Interviewer: The target is the copper-sensing transcriptional repressor CsoR from Ruegeria profundi, or possibly one domain of it.

Target sequence: MTLDTRNSHPQISARLKRANGHLAKVIQMLDDQAPPADIAQQLFAVEKAIAIAKRVLIYDHIEHCLSPDGQSDSPDIESLKTITKYL

Starting binder, a 79-residue minibinder: DEEEEEEEEEELEEEIRKLLKIMEKLERAIDWLESGSKNGGSPHLEEILEILEIIRKVIAKQKIEIYMEEAEEEEEEED

Predicted structure:
């Protein structure tokens, strides 16, 4: 586990790649005419996985905005206002 | 199957812990703004308070989801 919070993008990318592979399986289930309830269950899991990846991205950006770099003594309020719209 | 449910509960709890940490940082930012602006309120203070409220709503939503999952398990056991 890395200690550099700016490098959470690989973790987010891995979550999205797994969700993308899972979504491809759901599309295959549709092509194979699997029971609709099974398809819905799997699609719900994909939706949750994508939502988690989004929240990880947003939380990491919020933490960055609240931990100013050496060039700024104040929180990056405009960035905070922008990213929290997508919560 | 039970392992997957435990992993999901652990992820939700970890998410809440991270959100609480973010709230702590927001409160520190408020203190910093008040300390640096002794001659009057900062317009940024109101904006940070609004962001804090948004985060509180997210935490409440995640706690509700955990609570609803626990209540569903109890209903299945009682019948």

What is the site like?

Designer: It is mostly helical, mixing hydrophobic residues such as Ile52, Tyr59 and Ile77 with charged ones such as Arg15, Arg55 and Glu63. The starting binder has no reliable placement on it. All structures and outcomes here come from computation, with nothing measured. Each mutant is compared with the parent, the best design so far.

Interviewer: Is Ile55Tyr, in the binder's second helix, harmful or helpful to the complex?

Designer: Harmful, in the prediction. A branched aliphatic side chain becomes a bulkier ring, but neither version docks convincingly, so contacts cannot say why.

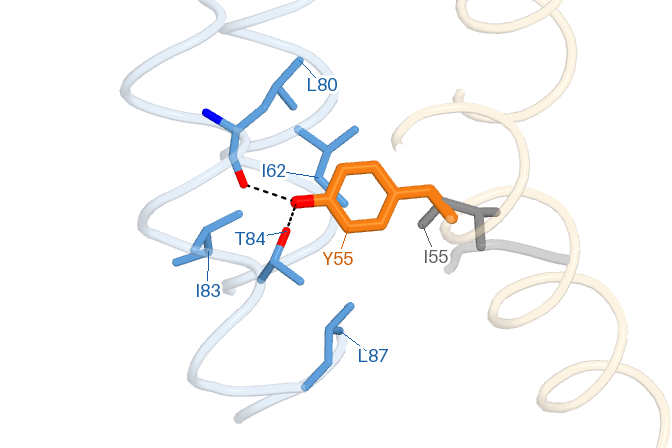
Ile55Tyr near target Ile62, Leu80 and Thr84, with the old side chain gray, the new orange and target residues blue. In every panel, a dashed line is a polar contact in that particular model; the description keeps to bonds found in a majority of the models.

Interviewer: Verdict on Trp32Ser, in the first helix?

Designer: Predicted neutral. Removing the large ring leaves the placement just as uncertain.

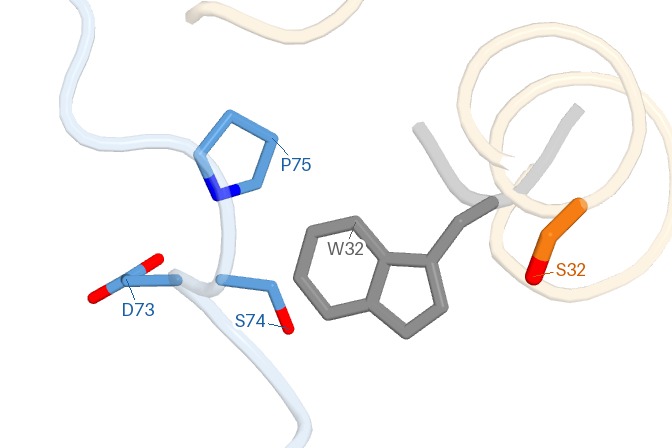
Trp32Ser with target Asp73, Ser74 and Pro75.

Interviewer: Suppose Glu15Gln, Trp32Gly and the loop mutation His44Lys were present. Would this become a poorer binder?

Designer: No, it is predicted to be about as good as before. Some contacts emerge: Gln15 grazes target Ile52, Arg55 and Tyr59, and Lys44 rests on target Ile77, while Gly32 has no consistent partner. The parent stays.

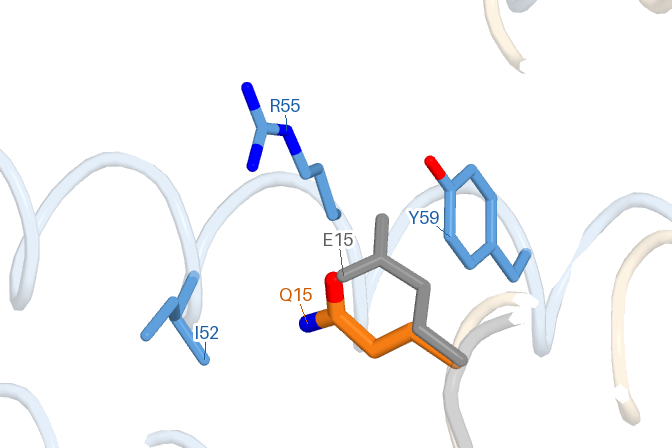
Glu15Gln with target Ile52, Arg55 and Tyr59.

Interviewer: Do His44Gln, Ile51Tyr and Ile54Thr harm or help?

Designer: They are predicted to harm. The second helix loses two isoleucines, but without a dependable pose the cause is unclear.

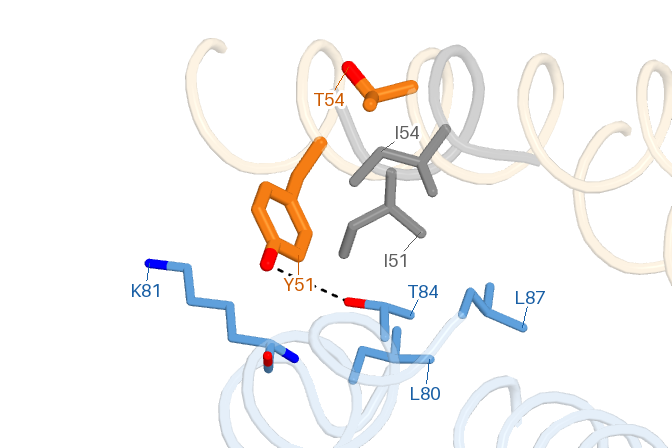
Ile51Tyr and Ile54Thr with target Leu80, Lys81, Thr84 and Leu87.

Interviewer: Your verdict on Glu8Asp with Trp32Asn?

Designer: Neutral, as computed, with docking still unresolved. Position 8 stays acidic, and Trp32 has now been replaced in several ways with little net effect.

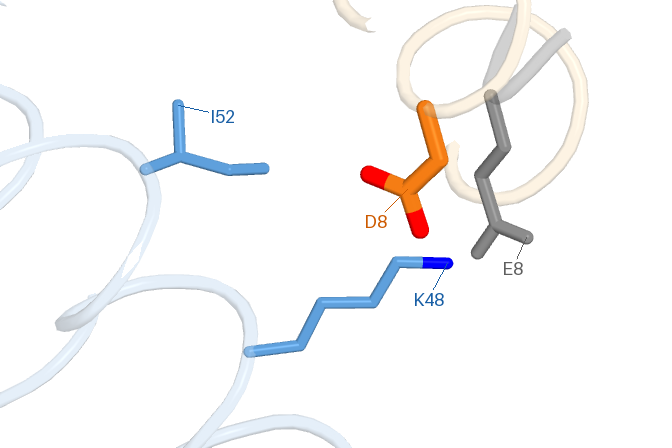
Glu8Asp with target Lys48 and Ile52.

Interviewer: Would Glu8Leu, Glu15Arg and Glu47Leu make a poorer binder?

Designer: Yes, a poorer one is predicted. Both helices lose negative charge, but there are no trustworthy contacts to explain the drop.

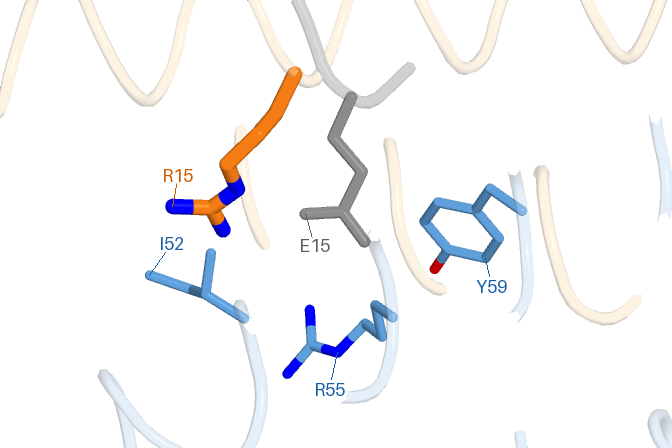
Glu15Arg with target Ile52, Arg55 and Tyr59.

Interviewer: Harmful or helpful: Lys25Arg, Leu26Glu and Ile54Gln?

Designer: Harmful, the prediction says, again without a settled pose. Making two hydrophobic residues polar could weaken packing, though neither is tested alone.

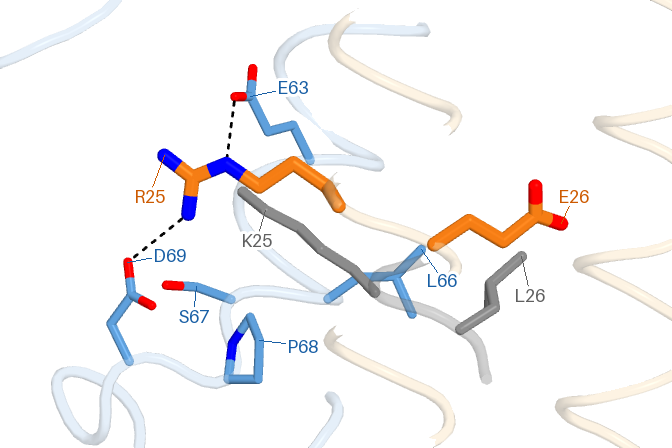
Lys25Arg and Leu26Glu with target Glu63, Leu66, Ser67, Pro68 and Asp69.

Interviewer: Verdict on Glu11Arg, Glu15Lys and Glu47Leu?

Designer: Predicted detrimental. Both mutants with a positive residue at 15 fare worse, but they also share Glu47Leu and neither docks reliably, so the blame cannot be assigned.

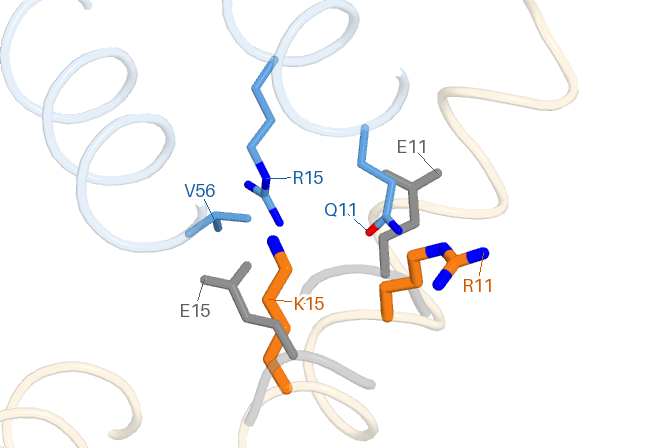
Glu15Lys and Glu11Arg with target Gln11, Arg15 and Val56, the old binder overlaid on the new pose.

Interviewer: Suppose the second helix carried Glu47Lys and Ile48Tyr. Would binding suffer?

Designer: No, it is expected to stay about the same. Reversing a charge and adding a ring here leaves the placement undecided.

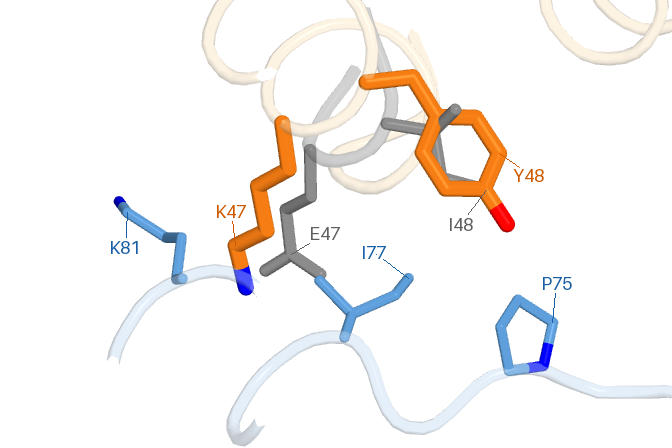
Glu47Lys and Ile48Tyr with target Pro75, Ile77 and Lys81.

Interviewer: Are Glu4Met, Glu8Phe and Leu12Tyr harmful or helpful?

Designer: Helpful, by prediction, and this mutant becomes the parent. The first helix now has definite contacts. Met4 lies against target Ala45, Phe8 covers Ala45, Lys48, Ala49 and Ile52, and Tyr12 also meets Ile52. Small alanines leave room for a ring, so an acidic stretch has plausibly gained a hydrophobic anchor. The three mutations share the credit.

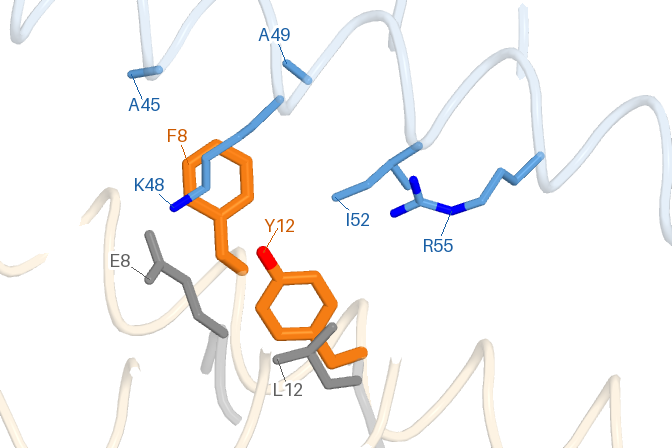
Glu8Phe and Leu12Tyr with target Ala45, Lys48, Ala49, Ile52 and Arg55.

Interviewer: What is the verdict on Ala29Lys with Glu73Leu?

Designer: Predicted beneficial, and both are kept. Ala29, late in the first helix, only brushed target Pro75, whereas the longer lysine hydrogen bonds to the backbone of target Ser72. In the second helix, Glu73 had no lasting contact, and Leu73 just reaches target Lys48. Binder Lys21 and Lys25 also settle against target Glu63, and binder Ile48 against Pro75. The gain may come from this broader fit.

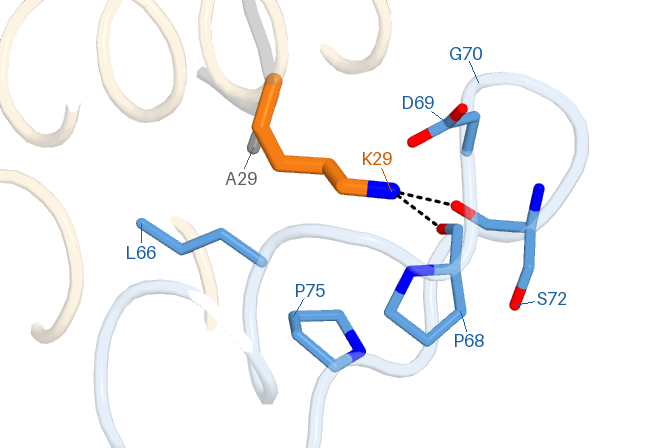
Ala29Lys with target Leu66, Pro68, Asp69, Gly70, Ser72 and Pro75.

Interviewer: With Glu11Ala, would it become a poorer binder?

Designer: No, a better one is predicted, giving a new parent. Glu11 formed a salt bridge with target Arg15 and leaned on Ile52; alanine keeps only the Ile52 contact. Binder Glu7 now pairs with target Arg18, Met4 meets His22, and Glu15 shifts its packing from Ile52 to Arg55. Hydrogen bonds from binder Asp1 to target Gln41 and from Lys29 to Ser72 disappear. A small, helix-favoring residue may seat the helix better, outweighing the lost polar contacts.

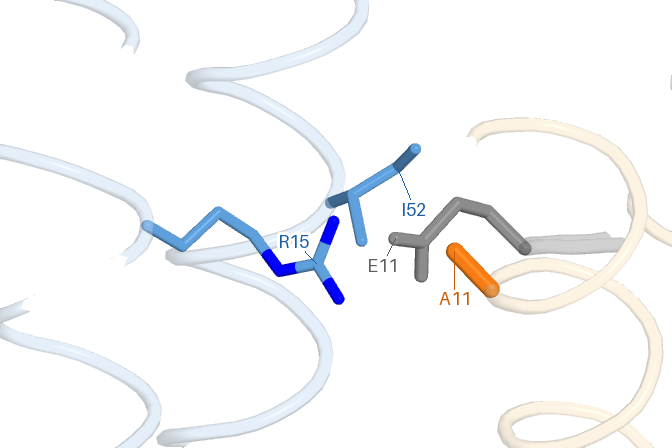
Glu11Ala with target Arg15 and Ile52.

Interviewer: Does Gln62Glu, in the second helix, harm or help the complex?

Designer: It is predicted to do great harm. Gln62 rested on target Tyr59. Glutamate keeps that contact and adds a hydrogen bond to Tyr59 and a salt bridge with Arg55, but the binder moves. Although its Glu69 gains target Lys48, the first helix loses Met4 on His22, Glu7's bridge to Arg18 and Glu15's hydrogen bond to Tyr59. The new acid may compete with Glu15 for the same partners.

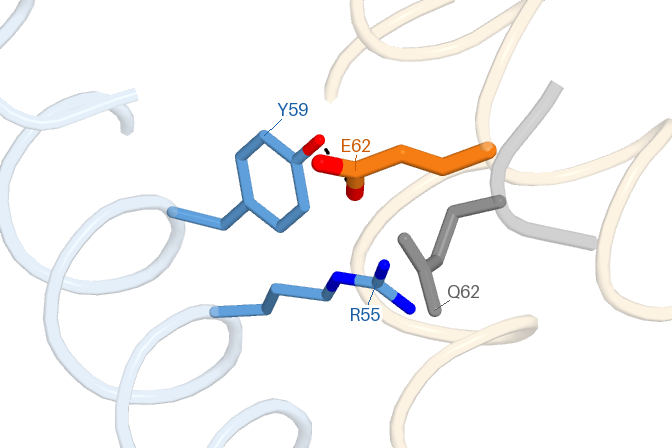
Gln62Glu with target Arg55 and Tyr59, the old binder overlaid on the new pose.

Interviewer: And the verdict on Leu52Tyr?

Designer: Detrimental, as modelled. Binder Leu52 sat against target Ile77, while tyrosine finds no stable contact. The second helix rearranges: Glu47 takes up Ile77, Ile51 moves from Ile77 to target Leu80, and Ile55 loses Leu80. Met4 regains target Ala45, but Glu7's salt bridge breaks. The ring is probably too bulky for this aliphatic cluster.

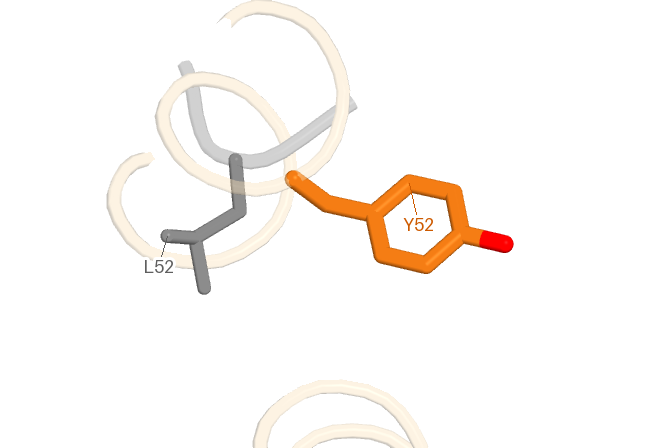
Leu52Tyr, the old binder overlaid on the new pose, with no target residue near enough to draw.

Interviewer: Suppose Leu33Glu were present, in the first helix. A poorer binder?

Designer: Yes, a much poorer one is predicted, though neither side chain holds a contact with the target. Binder Ile51 and Leu52 leave target Ile77, and Ile51 also leaves Lys81. Binder His44 and Glu47 meet Ile77 instead, with Glu47 bridging to Lys81. Leu33 may support the packing between the binder's helices, where a charge would be costly.

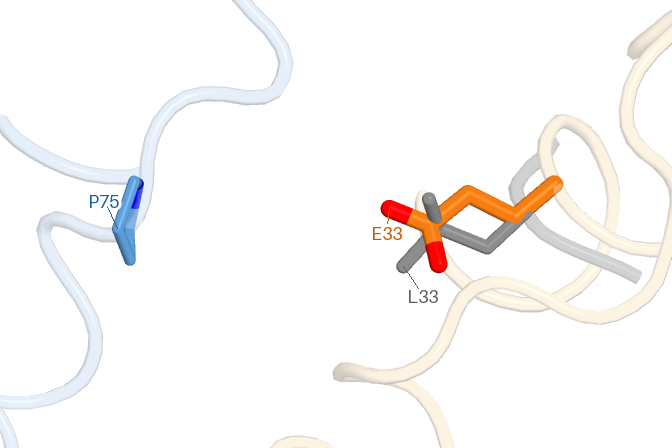
Leu33Glu with target Pro75.

Interviewer: Is Lys18Ala with Leu19Ile harmful or helpful?

Designer: Very harmful, in the prediction. Binder Lys18 lay along target Tyr59 and formed a salt bridge with Asp60; alanine merely grazes Arg15. Leu19 touched Tyr59, and isoleucine adds Arg55 and Val56 as the pose changes. Binder Ile22 gains Val56, and Met23 and Leu26 gain Tyr59, but Phe8 loses Lys48 and Ala49, and Met4 loses His22. The salt bridge may have kept the helix in register, although isoleucine's branching could also contribute.

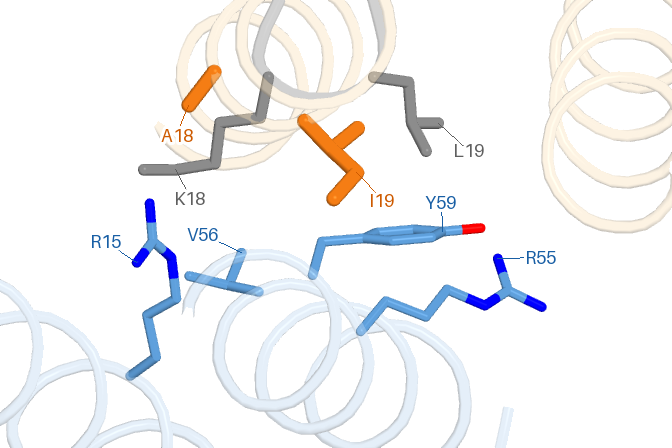
Leu19Ile and Lys18Ala with target Arg15, Arg55, Val56 and Tyr59, the old binder overlaid on the new pose.

Interviewer: Verdict on Glu15Gln, Lys25Phe and Gln62Arg?

Designer: Predicted to be strongly detrimental. Gln15 still touches target Arg55 and bonds to the Ile52 backbone, but lacks glutamate's salt bridge to Arg55 and hydrogen bond to Tyr59. Phe25 keeps target Glu63 and Leu66 and adds Ser67 and Pro68, but cannot form lysine's salt bridge with Glu63. Arg62 exchanges Tyr59 for a hydrogen bond to target Leu87's backbone. Binder Leu52 loses Ile77, Ile55 gains Thr84, and Glu47 pairs with Lys81 while nearing the like charge of Glu78. The lost charge pairs are plausible causes, but none is isolated, and Glu15Gln appeared earlier in a neutral mutant.

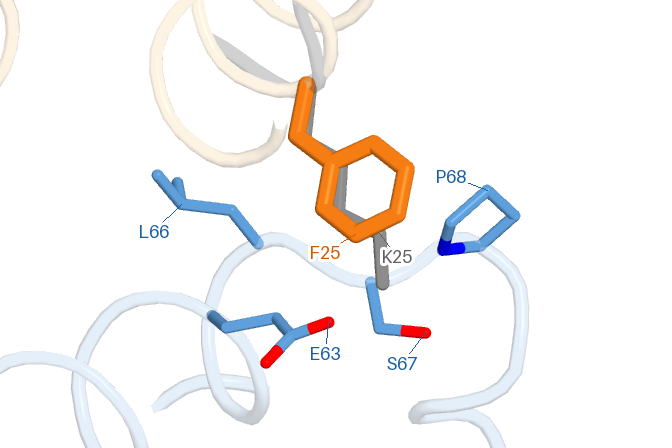
Lys25Phe with target Glu63, Leu66, Ser67 and Pro68.

Interviewer: Which design is best overall?

Designer: The one carrying Glu4Met, Glu8Phe, Glu11Ala, Leu12Tyr, Ala29Lys and Glu73Leu. It is predicted to be far better than the start, with a confidently modelled interface.

Its sequence: DEEMEEEFEEAYEEEIRKLLKIMEKLERKIDWLESGSKNGGSPHLEEILEILEIIRKVIAKQKIEIYMEEAELEEEEED

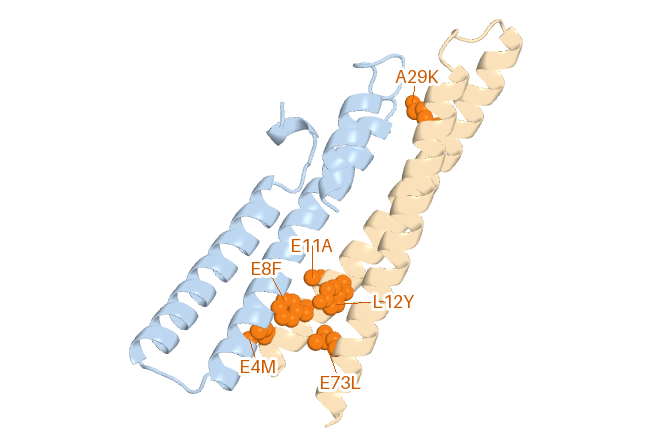
The final complex, with the target pale blue, the binder pale orange and side chains that differ from the start as orange spheres.

Interviewer: So what does this target want from a binder?

Designer: The predictions favor a first helix that begins with hydrophobic contacts: Met4 on target His22, Phe8 over Ala45, Lys48, Ala49 and Ile52, and small Ala11 and aromatic Tyr12 against Ile52. Along that helix they favor matched charges, with binder Glu7 facing Arg18, Glu15 facing Arg55, Lys18 facing Asp60, and Lys21 and Lys25 facing Glu63. Binder Leu19, Ile22 and Leu26 cover target Tyr59, Ile62 and Leu66, and Lys29 rests on Pro75.

In the second helix, they favor aliphatic residues at 48, 51, 52 and 55 against target Ile77 and Leu80, with uncharged Gln62 on Tyr59 and Ile66 on Arg55. They disfavor tyrosine at 52 or 55, glutamate at 33 or 62, and combinations that strip the charges from 15, 18 or 25. Here a new salt bridge can come with weaker predicted binding when the existing packing is disturbed.